# Designing a nanobody against a Eubacteriales metallophosphoesterase family protein

The target, a metallophosphoesterase family protein from Eubacteriales (possibly one domain of it): MRLGVISDTHGVLRDEVIEKLKGCDYIIHAGDVGGKEIIDKLEGITKTFVVRGNNDKDQWGLTLPEYKEIEMDEVLIYFVHNKADIPKDLKEVDLVIYGHSHKFSNEKIDNIVYLNYMI

The starting nanobody, numbered sequentially rather than by an antibody scheme: QVQLVESGGGLVQTGGSLRLSCAASGRLDDNDAIGWFRQAPGKEREFVSSIRFRGDRTFYANSVKGRFTISRDNAKNTVYLQMNSLKAEDTAVYYCAALVNSKVYDNSPSSFDYWGQGTQVTVSS

Structure prediction before any mutation:
Amino acid sequence: MRLGVISDTHGVLRDEVIEKLKGCDYIIHAGDVGGKEIIDKLEGITKTFVVRGNNDKDQWGLTLPEYKEIEMDEVLIYFVHNKADIPKDLKEVDLVIYGHSHKFSNEKIDNIVYLNYMI
Amino acid sequence: QVQLVESGGGLVQTGGSLRLSCAASGRLDDNDAIGWFRQAPGKEREFVSSIRFRGDRTFYANSVKGRFTISRDNAKNTVYLQMNSLKAEDTAVYYCAALVNSKVYDNSPSSFDYWGQGTQVTVSS
Repeated sequence: MRLGVISDTHGVLRDEVIEKLKGCDYIIHAGDVGGKEIIDKLEGITKTFVVRGNNDKDQWGLTLPEYKEIEMDEVLIYFVHNKADIPKDLKEVDLVIYGHSHKFSNEKIDNIVYLNYMI
Repeated sequence: QVQLVESGGGLVQTGGSLRLSCAASGRLDDNDAIGWFRQAPGKEREFVSSIRFRGDRTFYANSVKGRFTISRDNAKNTVYLQMNSLKAEDTAVYYCAALVNSKVYDNSPSSFDYWGQGTQVTVSS
């Protein structure tokens, strides 16, 4: 499984990012999308899952879930925009994805991988 | 093709319990999931709980966690939702839904392929 992780697009999705996401089986957008057009473009590549970021305040953005828990090819993934909103008791979760901080990190704590991505 | 029939709804007082059943017409396998959703009048259908058949992995909306329990009886091809400590805000039509033959389990209503007719749950104070 190839999983594309993106966040904090703020209404801009450059062609080189689109090219890098081609070939992914799924895409996760960890919030601060900046409009439905961004998700429509990502859906043109492959199935995309999205959570609401701090700045997704328009009518469409307010329809987005604040977090999601999805199983992909037996990998249980929890994703949320703000690291502070991650529950302390995540049973059976394999991967946590968050955004907001605008810095990459990849940490493993108690058999859970925590990933923060910014593109 | 999968047909789903909910049962077990009714009227109950705050703090009471109900057990909903979702009977499936076809055999479901390890690549399938059953979810419970609910819809109050004038509101959108919302996720309540789901069970993925591979390993019987369960998921709950935050609003019901600790109060509701989803379980499965494979021999009867039936999924149950045990609802305890019921509150007025739990009043809704409850639907079961099936997600079949998928490698991705997303708990949004749009991800589910087949839907039951719904059963009314009313919690009075």

All structures and binding effects here come from computation, not measurement.

## Step 1: G to L at position 55, L to K at position 99, S to D at position 108

The binder's G55 (CDR2) and L99 (CDR3) make no lasting target contact, while its S108 (CDR3) grazes the target's K68. Together, the substitutions are predicted to improve binding, and the variant becomes the parent sequence.

L55 rests against the target's E74, whose backbone gains a hydrogen bond from binder R57. K99 makes no lasting contact, D108 still only grazes K68, and binder N62 stops lying against target Y67. Leucine's added surface may explain the gain, but its effect is not isolated.

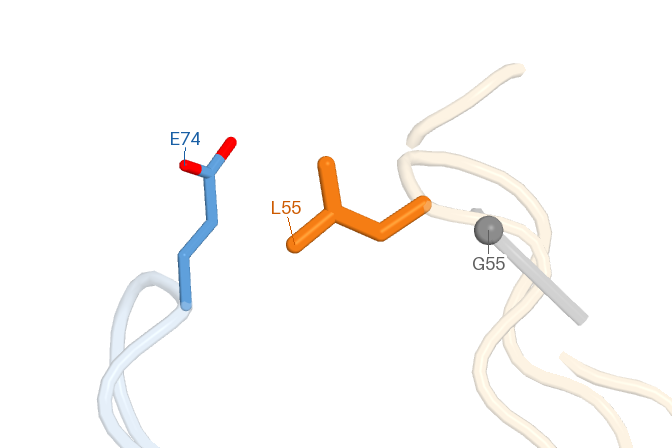
G to L at binder position 55 beside target E74, with the old side chain gray, the new one orange and the target blue. Throughout, dashed lines are the polar contacts of just the one model drawn; only those that persist from model to model count as bonds in the text.

## Step 2: R to K at position 54, R to G at position 57, K to G at position 103

In CDR2, R54 forms a salt bridge with the target's E74. R57 bridges to target E71 and E92, touches L76 and hydrogen-bonds to the E74 backbone. In CDR3, K103 pairs backbone to backbone with target D73.

The change is predicted to impair binding severely, and the parent sequence stays. The variant cannot be placed reliably on the target. Losing R57's network is a plausible cause, though any of the substitutions could contribute.

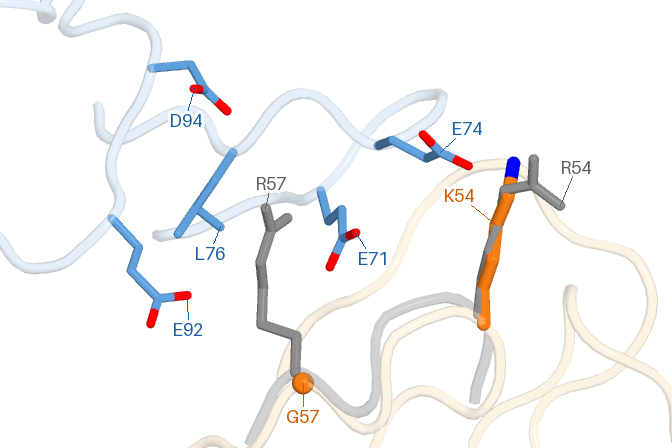
R to G at position 57 and R to K at position 54, overlaid on the earlier pose with target E71, E74, L76, E92 and D94.

## Step 3: R to T at position 57

Only the binder's R57, which links the target's E71, E74 and E92, changes here. This substitution is predicted to impair binding sharply and is dropped.

No dependable binding geometry emerges. Threonine is short and neutral, so it probably cannot span the acidic groups that arginine reaches.

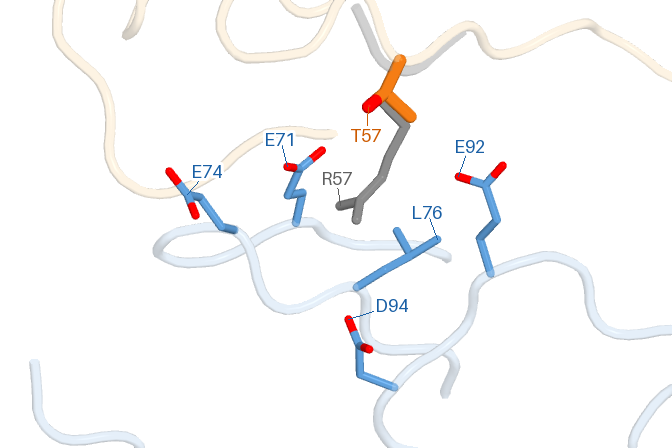
R to T at position 57, overlaid on the earlier pose with target E71, E74, L76, E92 and D94.

## Step 4: L to I at position 55

The binder's L55 lies against the target's E74. Its isomer is predicted to impair binding, so leucine stays.

I55 merely brushes target E92, and binder R57 loses its hydrogen bond to the E74 backbone. Branching closer to the main chain may fit this loop less well.

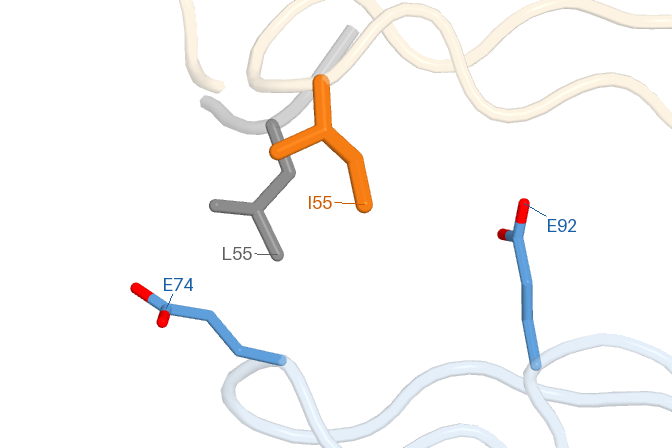
L to I at position 55, with target E74 and E92.

## Step 5: K to D at position 103, D to S at position 108

The binder's K103 shares a backbone hydrogen bond with target D73, and its D108 lightly contacts target K68. The pair is predicted to impair binding greatly and is discarded.

D103 keeps the backbone bond and adds a hydrogen bond and contact with target Y26, but puts negative charge beside D73. S108 still skims K68. Repulsion is the likeliest explanation, although the reversal at 108 may also matter.

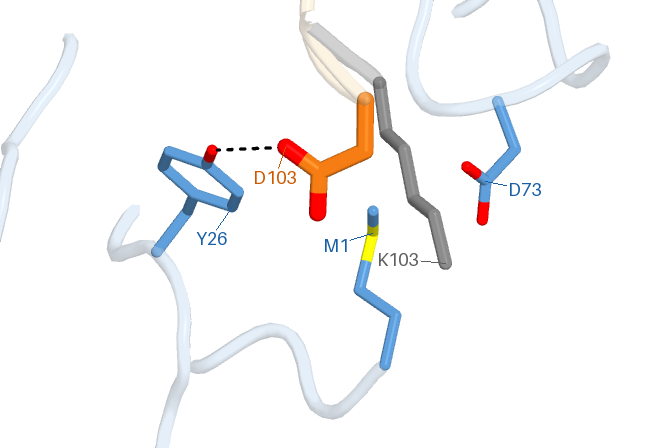
K to D at position 103, with target M1, Y26 and D73.

## Step 6: R to T at position 52, F to N at position 59, D to Y at position 106

In CDR2, R52 forms a salt bridge with target E71 and F59 covers target L76. In CDR3, D106 bridges to target K68. The combination is predicted to impair binding, leaving the parent sequence unchanged.

T52 hydrogen-bonds to E71 and N59 to target E69. Y106 lies against the target's K47, F49 and I70, while binder D108 takes over the bridge to K68. These gains apparently fail to repay the lost contacts, but no single substitution can be blamed.

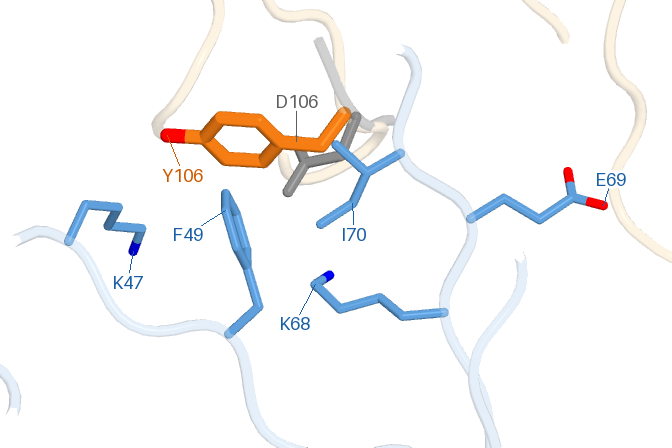
D to Y at position 106, with target K47, F49, K68, E69 and I70.

## Step 7: R to H at position 52, Y to H at position 105

Both binder residues meet the target's E71, R52 through a salt bridge and Y105 (CDR3) through a backbone hydrogen bond. The histidines are predicted to improve binding and enter the parent sequence.

H52 touches and hydrogen-bonds to E71, and H105 preserves the backbone bond. Binder D106 gains contact with target F49, while binder R54 loses its bridge to target E74. A salt bridge from position 52 thus seems dispensable.

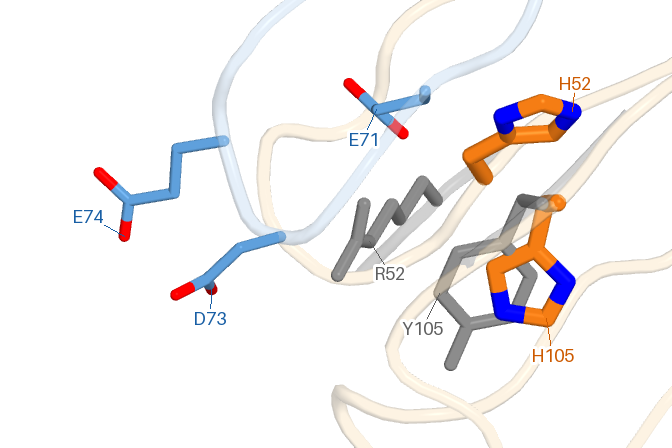
R to H at position 52 and Y to H at position 105, with target E71, D73 and E74.

## Step 8: D to S at position 106

The binder's D106 touches target F49 and pairs with target K68. Serine is predicted to impair binding drastically, so aspartate remains.

The modelled complex no longer has a trustworthy arrangement. A small neutral side chain offers neither the charge pair nor much surface, which probably loosens CDR3.

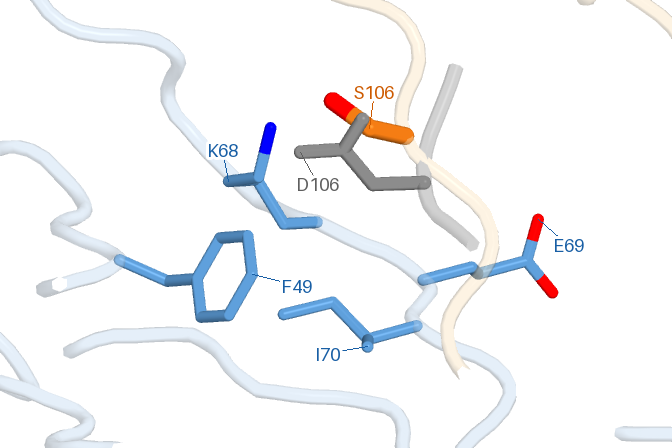
D to S at position 106, overlaid on the earlier pose with target F49, K68, E69 and I70.

## Step 9: R to L at position 57, N to L at position 107

The binder's R57 bridges to target E71 and E92 and touches L76, whereas N107 (CDR3) has no persistent contact. The leucines are predicted to impair binding heavily, and neither is kept.

The binder's position becomes uncertain. Leucine cannot pair with carboxylates, which points to position 57, though 107 is not tested separately.

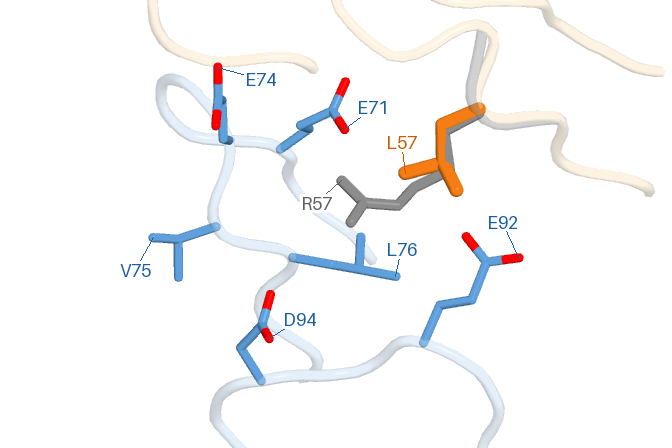
R to L at position 57, overlaid on the earlier pose with target E71, E74, V75, L76, E92 and D94.

## Step 10: R to I at position 54

In the parent sequence, R54 now bridges to target D73 and leans on E74. Isoleucine is predicted to impair binding by a wide margin and is set aside.

No reliable complex results. This acidic target loop probably favors a long, positive side chain over a branched hydrocarbon.

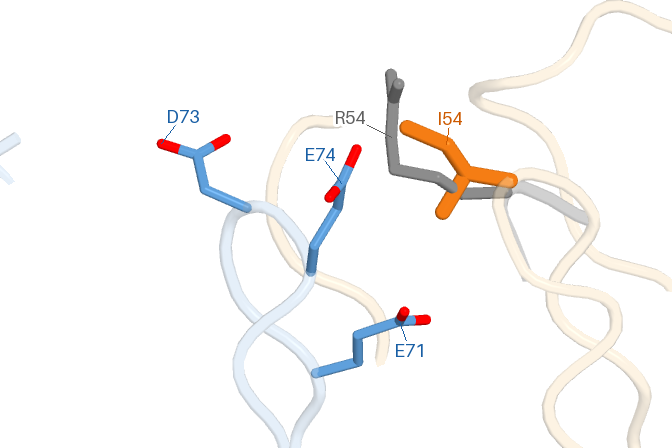
R to I at position 54, with target E71, D73 and E74.

## Step 11: H to Y at position 105

The binder's H105 hydrogen-bonds to target E71, backbone to backbone. Restoring tyrosine is predicted to impair binding, so histidine stays.

The backbone bond survives. Binder R54 regains its bridge to target E74 and binder D106 touches target I70, while binder V104 loses target M1. These mixed changes do not clearly explain the preference for histidine.

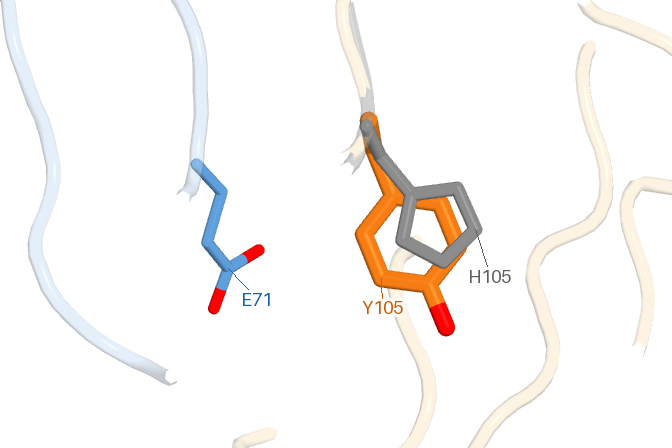
H to Y at position 105, with target E71.

## Step 12: H to F at position 52

The binder's H52 touches and hydrogen-bonds to target E71. Phenylalanine is predicted to improve binding, giving a new parent sequence.

F52 lies against E71 without a hydrogen bond. Binder R57 no longer rests on E71 but keeps its salt bridge, and binder D106 leaves target F49. A nonpolar ring may cover the glutamate's carbon chain well, though the contacts alone do not establish why it helps.

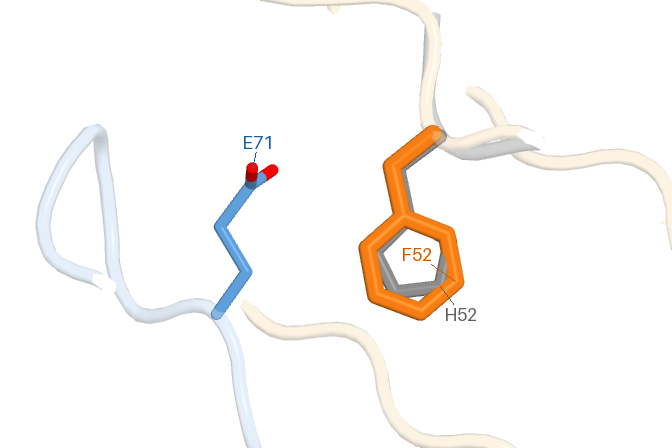
H to F at position 52, with target E71.

## Step 13: R to L at position 57, V to E at position 104

The binder's R57 now bridges to target E71, E92 and D94, while V104 (CDR3) nestles among target M1, Y26, F49 and M72. These substitutions are predicted to impair binding severely and are not retained.

The variant finds no convincing placement. Both may be mismatches, with a hydrocarbon facing acids and a charge facing a hydrophobic patch.

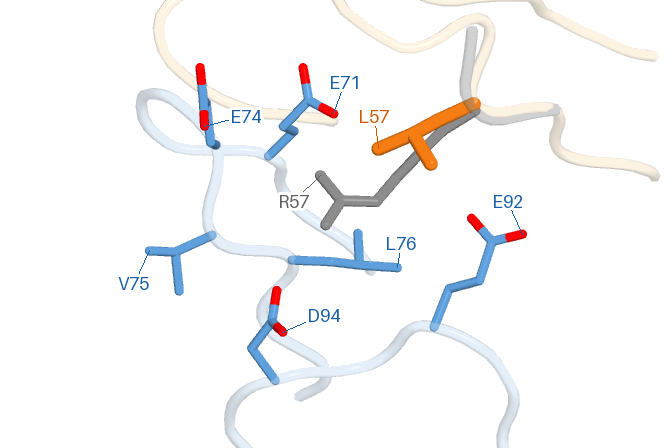
R to L at position 57, overlaid on the earlier pose with target E71, E74, V75, L76, E92 and D94.

## Step 14: R to Y at position 54, R to N at position 57, D to V at position 106

The binder's R54 touches target E74, its R57 engages the acidic cluster, and its D106 pairs with target K68. Replacing them together is predicted to impair binding greatly, and the parent sequence stands.

How this variant would sit is unresolved, plausibly because it removes complementary charges from both CDR2 and CDR3.

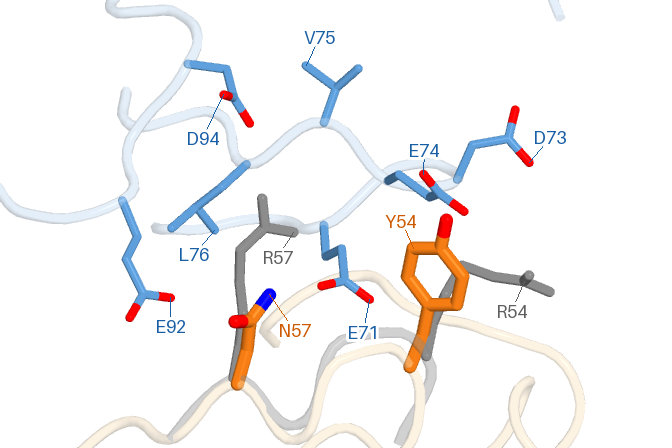
R to N at position 57 and R to Y at position 54, overlaid on the earlier pose with target E71, D73, E74, V75, L76, E92 and D94.

## Step 15: R to N at position 57

Besides its salt bridges, the binder's R57 contacts target L76 and the E74 backbone. Asparagine alone is predicted to impair binding, though less than the previous combination, and arginine stays.

N57 hydrogen-bonds to target E71, and binder D106 regains target F49. The amide seems to replace only a small part of arginine's network.

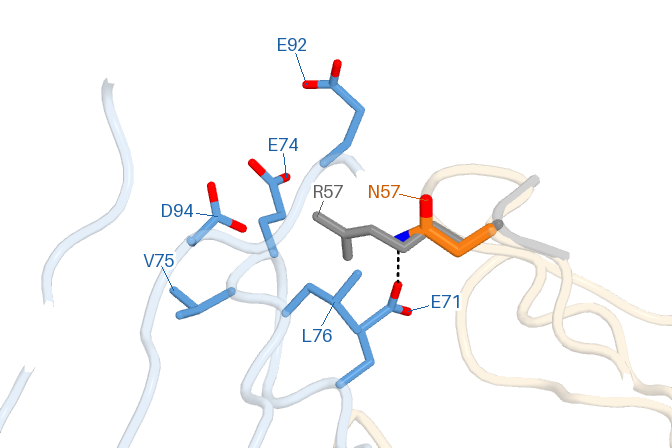
R to N at position 57, with target E71, E74, V75, L76, E92 and D94.

## Step 16: R to K at position 57, K to I at position 103, V to W at position 104

The binder's R57 holds the acidic cluster, its K103 lies along target D73, and its V104 occupies the hydrophobic patch. This set is predicted to impair binding sharply and is dropped.

The predicted placement is unreliable. Lysine keeps the charge but lacks arginine's broad hydrogen-bonding group, isoleucine removes a charge near D73, and tryptophan may be too bulky. Their effects cannot be separated.

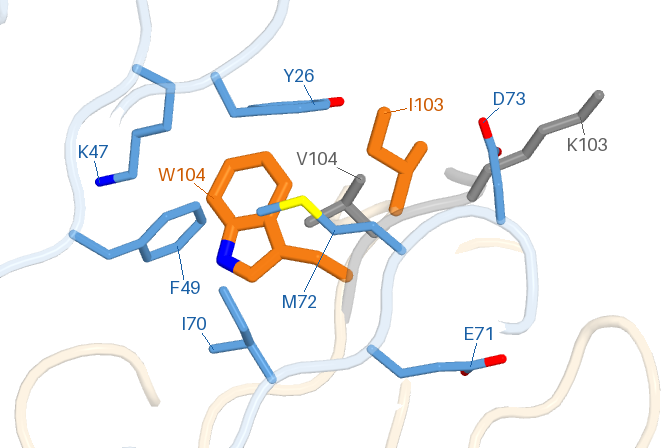
V to W at position 104 and K to I at position 103, with target Y26, K47, F49, I70, E71, M72 and D73.

## Step 17: L to Y at position 55, D to E at position 106

The binder's L55 touches target E74, and its D106 bridges to target K68. The larger residues are predicted to impair binding and are not adopted.

Y55 still meets E74, while E106 keeps the bridge and reaches target F49. Binder R57 rests on target E71 again, but binder R54 loses target E74 and binder V104 loses target M1. The added bulk may displace neighboring side chains.

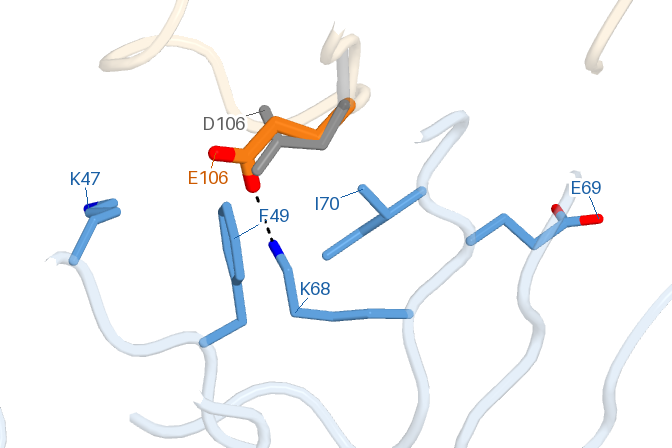
D to E at position 106, with target K47, F49, K68, E69 and I70.

## The resulting design

The best design is the parent sequence from step 12: QVQLVESGGGLVQTGGSLRLSCAASGRLDDNDAIGWFRQAPGKEREFVSSIFFRLDRTFYANSVKGRFTISRDNAKNTVYLQMNSLKAEDTAVYYCAAKVNSKVHDNDPSSFDYWGQGTQVTVSS

It differs from the start by F52, L55, K99, H105 and D108. Together these are predicted to improve binding greatly, and the modelled interface is moderately confident.

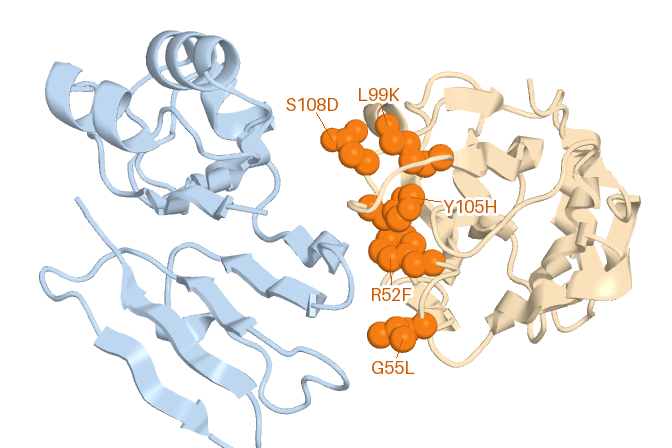
The final complex, with the target pale blue, the binder pale orange and side chains that differ from the start as orange spheres.

## What this target wants from a binder

The predictions favor arginines in CDR2 facing the target's acids. Binder R57 reaches target E71, E92 and D94, and every variant replacing it fares worse. Binder R54 sits beside the D73–E74 loop. Around them, nonpolar side chains are favored: F52 against target E71, L55 against E74 and, on weaker evidence, F59 over E69 and L76.

In CDR3, binder K103 and H105 make backbone hydrogen bonds with target D73 and E71, and histidine is preferred to tyrosine at 105. Binder V104 offers a compact hydrophobic group to target M1, Y26, F49 and M72, and D106 supplies a short acid for target K68.

The predictions argue most directly against losing R57, placing isoleucine at 54 or 55, or putting serine at 106. Evidence from combined substitutions also discourages an acid at 103 and charge or bulk at 104.